An exposed β-strand beside a helix poses a mixed chemical problem: a binder must satisfy backbone hydrogen bonds, cover nonpolar side chains and accommodate the charges around them. The target here, a calcineurin-like phosphoesterase domain-containing protein from a Marinimicrobia bacterium, presented such a site to a 68-residue minibinder. All structures and changes in binding were predicted, not measured.

Target sequence: MDLPIYFISDIHLMLKRGESELKRQDILFKFLNHVKKTGGTLIINGDLFDFYFEYKDVIPKVFVPFYHEILNLRSSGVKVHYVLGNHDFWVQDFITETLFDKTYFTDTTLKLMGKNFMLLTEMGIYPGIVDTDF

Starting binder: QEVELTDDDSEAAAMTRALLPILSDGATVRVRRYTYPDGDLRITETEFTVTTDDGDRFYVLVIRARPQ

Folding the sequences together gives this model.
């Protein structure tokens, strides 16, 4: 896993794009551009969408600016991972296979410079002996 | 109050200077440093808590690590 590692949580992208939501997305997109400049890994730790749905050939078009920024970030060499939240039941293959490099449901082990860390559904990671005993 | 940035904290200071203007309006910064339990790796965590105009919060956490 490439350094630095960025975690971001509680984004809650909204279908309704009022002035407050557009200002929040401007902050988010400027942050993503910073990550692009530094390189590394981005982990989105749940609750990315306030409301999301998809079908086989249909995704919410309102999030196209966000999809664009994530795909640009990945094209620059940054790995983008998503930890699914409890409200992400309607996620399908666009999220799990197309938009992000990797998705997790919850409680996963990450390797950073050969060391194991536990990623919890809350913000952050724990150093620890999660996988070394297996 | 959060961490005072010194020359020894140059990476955390650089990260804060780069991100705080982007995240600012209500962002707070906390820096933590610790060593992995086996002693081989020093971890620096820089946490930004961002409060948006509608009073909601989101979090950015930056992790760097180096051998020791």
């Amino acid at each position: 896993m490439d350094l630095p590692i960025y975690f971001i949580s509680d984004i809650h992208l909204m279908l309704k794009r009022g002035e407050s939501e557009l200002k929040r997305q401007d902050i988010l997109f400027k942050f993503l551009n910073h990550v692009k400049k530094t390189g590394g890994t981005l982990i989105i730790n749940g609750d990315l969408f306030d409301f999301y749905f998809e079908y086989k050939d249909v995704i919410p078009k309102v999030f196209v600016p966000f999809y664009h920024e994530i795909l640009n970030l990945r094209s620059s060499g940054v790995k983008v991972h998503y930890v699914l939240g409890n409200h992400d039941f309607w996620v399908q293959d666009f999220i799990t296979e197309t938009l992000f490099d990797k998705t997790y449901f919850t409680d996963t082990t990450l390797k950073l410079m050969g060391k194991n860390f536990m990623l919890l559904t809350e913000m952050g990671i724990y150093p620890g002996i999660v996988d070394t005993d297996f | 109050q959060e961490v005072e940035l010194t020359d020894d904290d140059s990476e955390a200071a650089a990260m804060t200077r780069a991100l705080l203007p982007i995240l600012s309006d209500g962002a707070t910064v906390r820096v933590r440093r610790y060593t992995y339990p086996d002693g081989d790796l020093r971890i620096t965590e820089t946490e930004f808590t961002v409060t948006t105009d509608d009073g909601d919060r989101f979090y950015v956490l930056v992790i760097r690590a180096r051998p020791q």

In the starting model, the binder's fourth strand paired with target Ile5, Phe7 and Ser9, its helix lay against the target helix, and its second and third strands reached target Lys115. Each round made substitutions in the parent sequence, meaning the best binder up to that point.

## Round 1: Ile63→Val

Ile63, in the fourth strand, shared a backbone hydrogen bond with target Ile5 and touched target Phe7 and Ile125. Shortening it was predicted to be advantageous, and Val63 entered the parent sequence. Valine, also β-branched and suited to a strand, kept the same contacts, which left the gain unexplained.

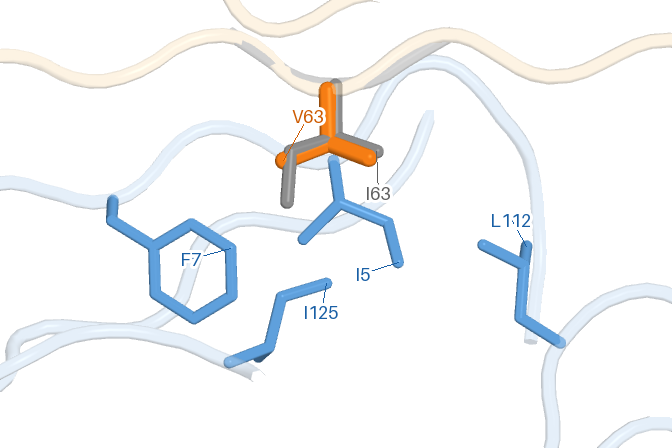
Ile63→Val, with the old side chain gray, the new one orange, and target Ile5, Phe7, Leu112 and Ile125 blue. Each close-up shows one of several predicted models, with close polar atoms joined by dashes; the description keeps to bonds found in a majority of the models.

## Round 2: Asp38→Glu + Thr52→Phe

Asp38, in the second strand, formed a salt bridge with target Lys115; Thr52, in the third, rested against target Arg24. The modelled interaction got stronger, and both substitutions were kept.

The binder shifted: Glu38 met target Gly114, Phe52 covered target Arg24 and Ile27, and binder Asp25 paired with target Lys30. The ring plausibly buried more nonpolar surface, but neither substitution was tested alone.

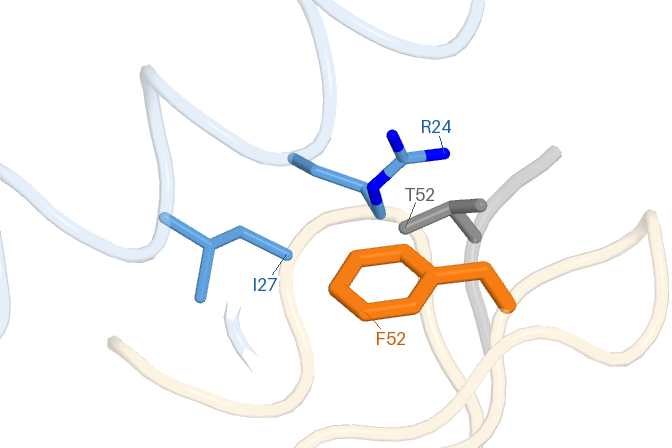
Thr52→Phe with target Arg24 and Ile27.

## Round 3: Glu47→Leu

Glu47, in the third strand, had no persistent contact with the target. Leucine was predicted to be tolerated, without benefit, and the parent sequence stood. It found no partner either, which probably explained why removing the charge mattered little.

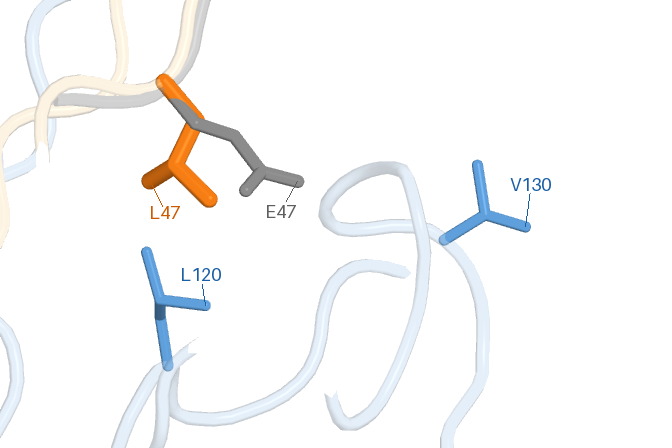
Glu47→Leu with target Leu120 and Val130.

## Round 4: Leu19→Phe + Glu47→Asn

Leu19, in the binder helix, lay against target Phe31 and His34, while Glu47 remained unengaged. The pair was strongly disfavored by the calculation and was discarded.

Phe19 kept those neighbours and added target Tyr6; Asn47 made no lasting contact. The ring may have been too bulky between the helices, although asparagine, a poor strand former, could also have contributed.

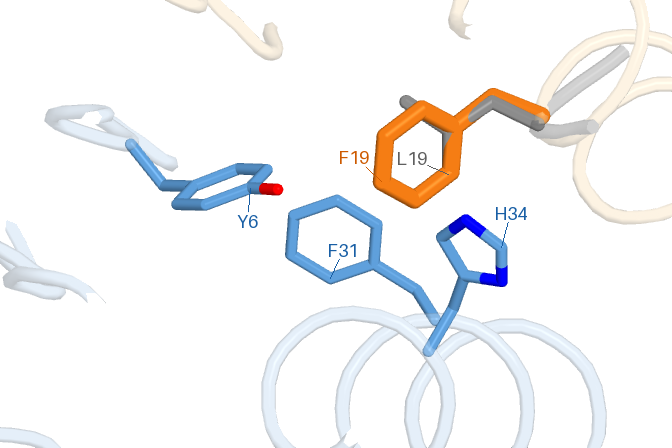
Leu19→Phe with target Tyr6, Phe31 and His34.

## Round 5: Glu45→Ala + Phe58→Ala

Glu45, in the third strand, only grazed target Phe117, Ile129 and Val130. Phe58, in the fourth, sat among target Ile11, Arg24 and Leu28. The variant was less likely to bind, by the model, and was dropped.

The binder moved, with Ala45 out of contact and Ala58 merely brushing target Ser9 and Asp10. A vacated hydrophobic pocket was the likeliest cause, though the two effects were not separated.

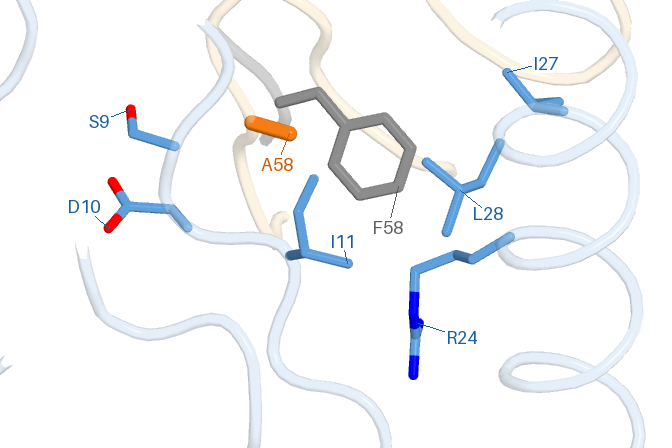
Phe58→Ala with target Ile11, Arg24, Ile27 and Leu28.

## Round 6: Leu23→Phe + Val60→Ile

Leu23 in the helix and Val60 in the fourth strand both touched target Phe31, and Val60 also met target Ile8. The calculation favored the pair, and both joined the parent sequence.

Phe23 spanned target Ile27 and Phe31, Ile60 kept valine's partners, and binder Glu38 settled against target Lys115. Either larger side chain could have filled the nonpolar space between the target's strand and helix more completely.

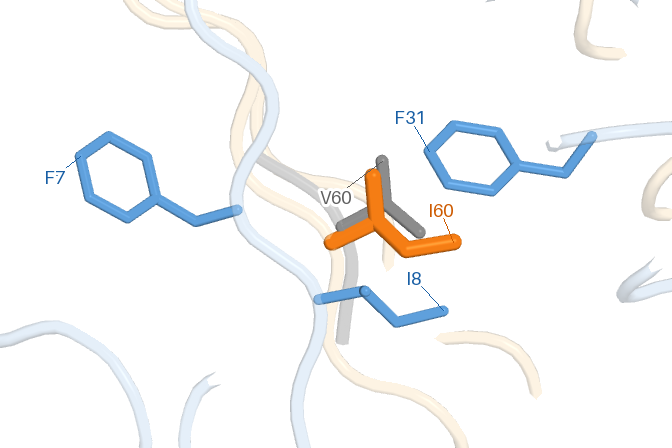
Val60→Ile with target Phe7, Ile8 and Phe31.

## Round 7: Glu38→Asn + Ile43→Tyr

Glu38 leaned on target Lys115, and Ile43, in the third strand, on target Met113. Replacing them was predicted to be severely damaging, so neither change was kept.

Tyr43 reached target Met113, Lys115 and Phe117, but Asn38 disengaged, binder Leu41 left target Met113, and binder Asp25 lost its salt bridge. Crowding by tyrosine or loss of an acid near the lysine may have outweighed the added contacts.

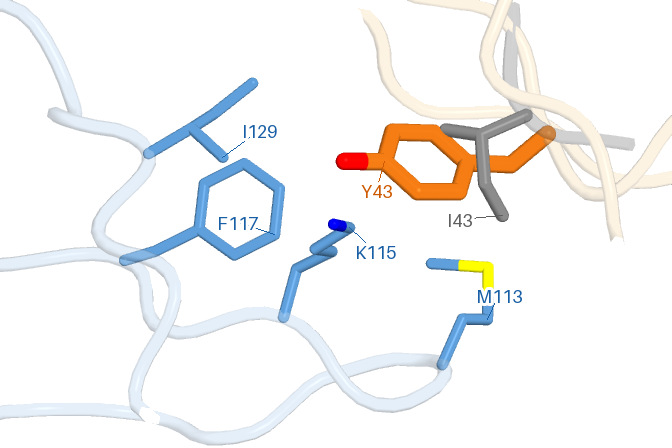
Ile43→Tyr with target Met113, Lys115, Phe117 and Ile129.

## Round 8: Phe23→Leu + Arg57→Ser

Phe23 covered target Ile27 and Phe31, whereas Arg57, in the fourth strand, skimmed target Ser9 and Asp10. The modelled interaction was essentially unchanged, and the parent sequence was retained.

The restored Leu23 touched only target Phe31, and Ser57 stayed peripheral. This suggested that Ile60 had mattered more in round 6, unless serine masked a cost of the reversion.

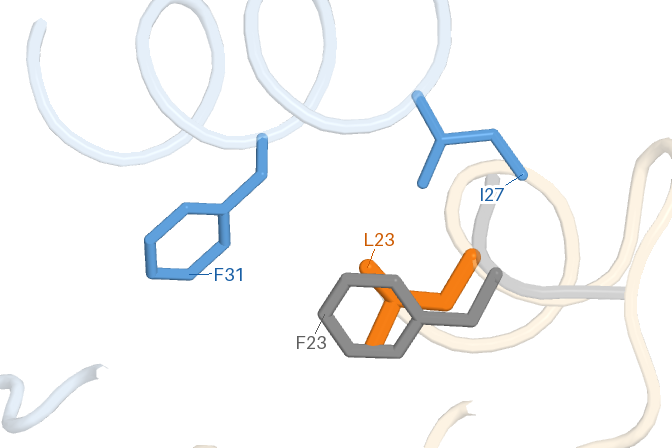
Phe23→Leu with target Ile27 and Phe31.

## Round 9: Tyr36→Ser

Tyr36, in the second strand, lay along target Lys115 and hydrogen-bonded to it. With serine the modelled interaction got weaker, and tyrosine stayed.

Ser36 scarcely reached target Met113, and binder Glu38 also lost hold of target Lys115. Although serine has a hydroxyl, it was probably too short to replace a ring that supported the lysine's aliphatic stem.

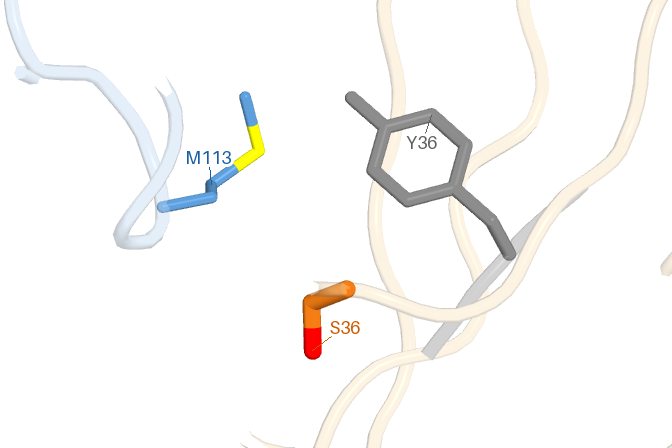
Tyr36→Ser with target Met113, the old binder superimposed on the new pose.

## Round 10: Ile22→Met + Tyr36→Phe

Ile22, in the helix, contacted target Lys30, while Tyr36 held target Lys115. This combination was far less likely to bind, by the model, and was rejected.

Met22 still met target Lys30, but Phe36 hardly engaged target Lys115, and binder Leu19 parted from target Phe31. The missing hydroxyl may have released the lysine, and flexible methionine may have loosened the helix contact; their shares were unresolved.

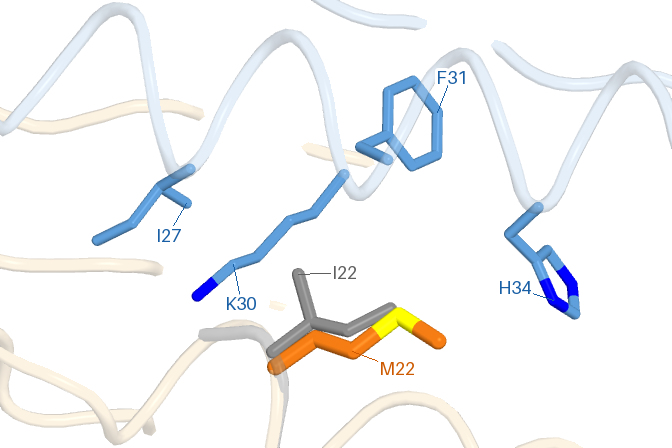
Ile22→Met with target Ile27, Lys30, Phe31 and His34.

## Round 11: Leu19→Gln + Arg57→Gln

Leu19 nestled against target Phe31 and His34, and Arg57 lay at the fringe of target Ser9 and Asp10. The calculation disfavored the glutamines, which were not carried forward.

Gln57 remained marginal, Gln19 kept only a glancing contact with target His34, and binder Phe23 came away from the target helix. A polar amide at position 19 probably suited the aromatic patch poorly.

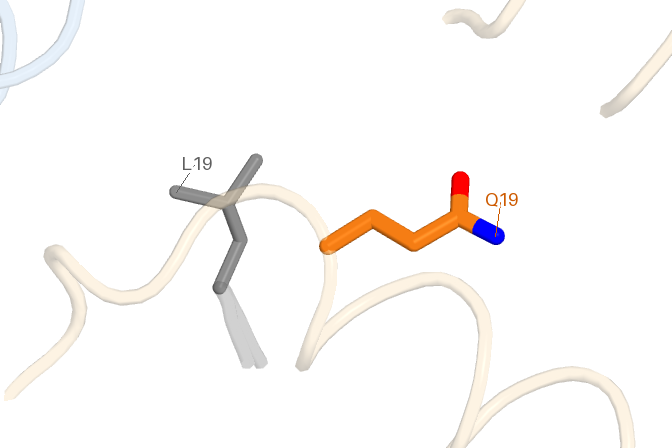
Leu19→Gln, with the old binder superimposed on the new pose and no target residue near enough to draw.

## Round 12: Tyr34→Arg + Tyr59→Lys

Tyr34, in the second strand, had no stable target partner. Tyr59, in the fourth, paired through its backbone with target Ser9 and touched target Asp10. The basic replacements were predicted to be neutral and were not adopted.

Arg34 just reached target Ile129, and Lys59 lost the contact with target Asp10 but kept the hydrogen bond. Position 59 thus appeared to act mainly through its backbone.

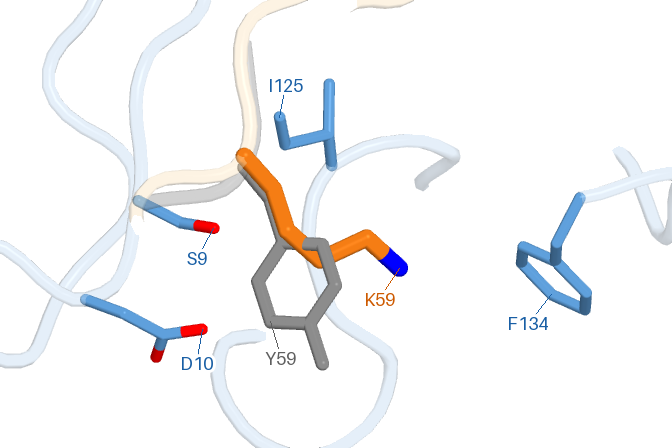
Tyr59→Lys with target Ser9, Asp10, Ile125 and Phe134.

## Round 13: Ile22→Ser + Phe58→Tyr

Ile22 rested on target Lys30, and Phe58 was enclosed by target Ile8, Ile11, Arg24, Ile27 and Leu28. The modelled interaction became much weaker, and the parent sequence stood.

Ser22 hydrogen-bonded to target Asp26 and Lys30, and Tyr58 to the backbone of target Arg24. However, the ring lost target Ile8, and the binder helix's contacts rearranged. The new bonds perhaps failed to repay the cost of stripping water from either hydroxyl.

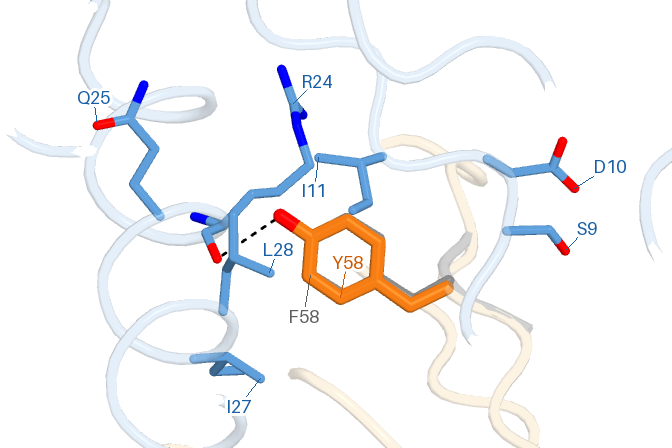
Phe58→Tyr with target Ile11, Arg24, Ile27 and Leu28.

## Round 14: Asp25→Asn + Arg57→Lys

Asp25, in a loop, formed a salt bridge with target Lys30 but lay near the like charge of target Asp26; Arg57 bordered target Ser9 and Asp10. The calculation showed no clear preference, so nothing was carried forward.

Asn25 lightly touched target Ile27 and Lys30, and Lys57 behaved like arginine. Removing an attraction together with a repulsion may have left the balance unchanged.

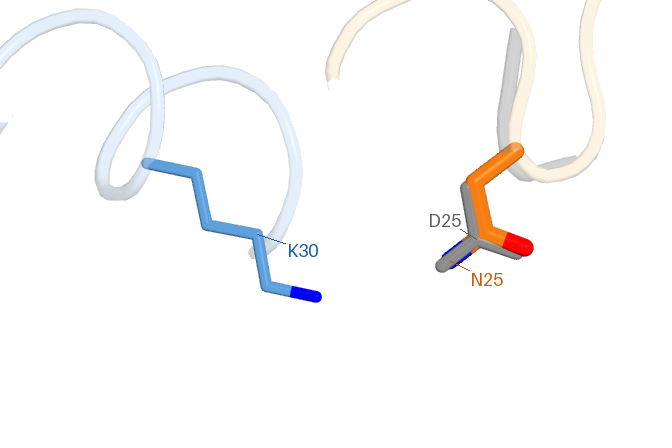
Asp25→Asn with target Lys30.

## Round 15: Asp25→Pro + Tyr36→Ser

Asp25 faced target Asp26 and Lys30, and Tyr36 engaged target Lys115. The pair was predicted to be damaging and was set aside.

Pro25 had no lasting contact, while Ser36 again only brushed target Met113. The resemblance to round 9 suggested that losing tyrosine sufficed to explain the result.

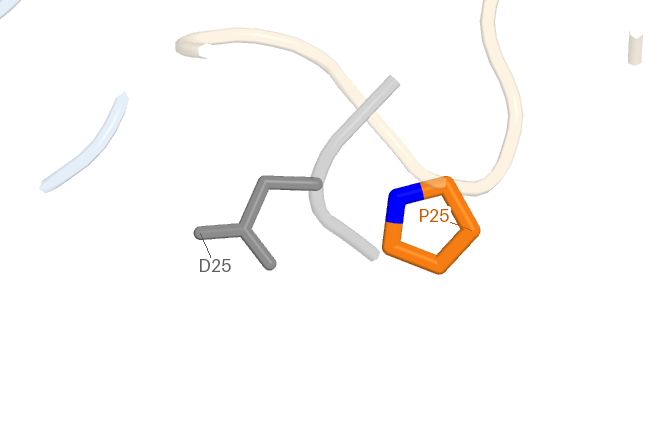
Asp25→Pro, with the old binder overlaid on the new pose and no target residue within drawing range.

## Round 16: Glu45→Ala + Arg57→Ser

In this parent sequence, Glu45 formed a salt bridge with target Lys115, and Arg57 still skirted target Ser9 and Asp10. The variant was about as likely to bind, by the model, and was not adopted.

Ala45 lost the bridge, and Ser57 remained at the margin. The ion pair therefore seemed dispensable, which pointed further to Phe58→Ala as the liability in round 5.

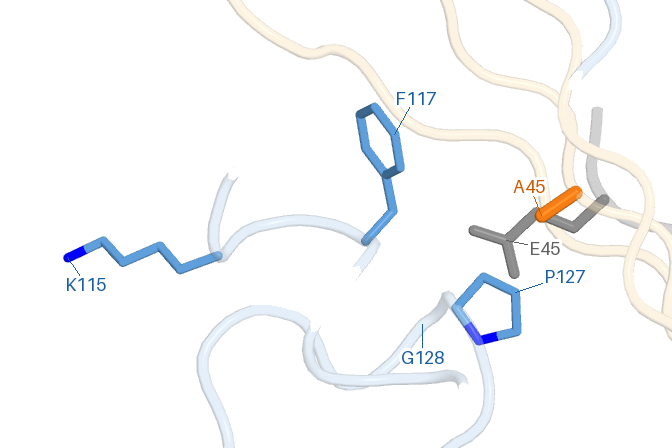
Glu45→Ala with target Lys115, Phe117, Pro127 and Gly128.

## Round 17: Ala18→Gln + Leu61→Val

Ala18, in the helix, made faint contact with target His34. Leu61, in the fourth strand, paired with the backbone of target Phe7 and touched both that residue and target Pro127. The substitutions were predicted to be tolerated, without gain, and the parent sequence stayed.

Gln18 rested against target His34, while Val61 lost target Pro127 but preserved the strand pairing. The effects were presumably small or offsetting.

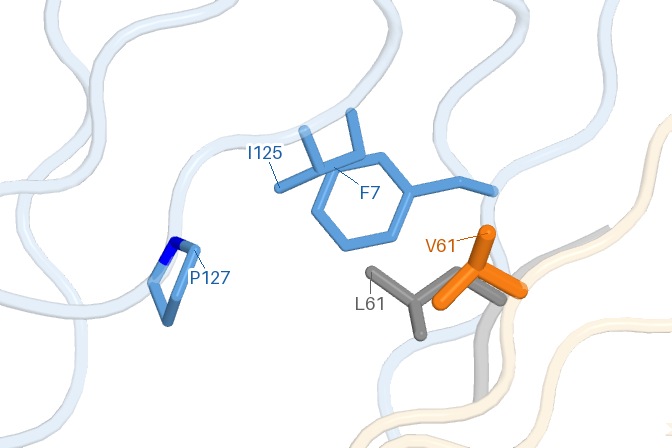
Leu61→Val with target Phe7, Ile125 and Pro127.

## The resulting design and the target's preferences

The best design arose in round 6 and carried Leu23→Phe + Asp38→Glu + Thr52→Phe + Val60→Ile + Ile63→Val. The calculation strongly favored it over the start, and its interface was predicted with confidence.

Final binder: QEVELTDDDSEAAAMTRALLPIFSDGATVRVRRYTYPEGDLRITETEFTVTFDDGDRFYILVVRARPQ

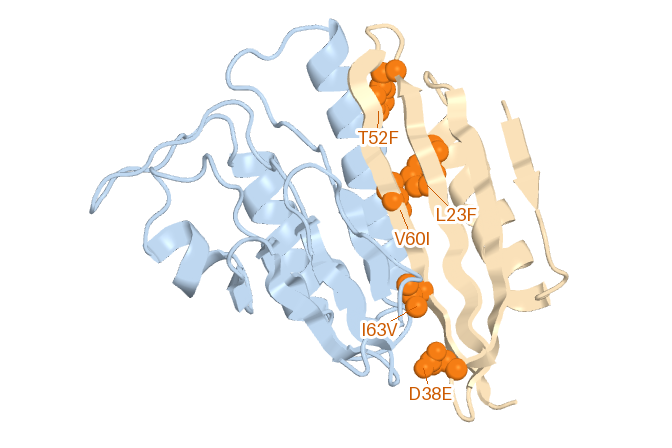
The final complex, with the target pale blue, the binder pale orange, and side chains differing from the start as orange spheres.

The predictions favored a binder strand whose positions 59, 61 and 63 paired with target Ser9, Phe7 and Ile5. Side chains could vary at 59 and 61, while valine was preferred to isoleucine at 63. Beside this strand, the favored designs covered the target's nonpolar surface with Phe58, Ile60 and Phe52, and its helix with Leu19, Ile22 and either leucine or phenylalanine at 23. Binder Tyr36 and Glu38 held target Lys115, with binder Ile43 against target Met113.

Of these preferences, only Val63 and Tyr36 were isolated by single substitutions. The calculation disfavored variants that shrank or hydroxylated Phe58, made Leu19 aromatic or polar, replaced Ile22 or Tyr36, or combined Asn38 with Tyr43. Charges at binder positions 25, 45, 47 and 57 appeared dispensable. Overall, the predictions favored well-fitted nonpolar side chains around an intact strand pairing over extra contacts gained at the expense of that fit.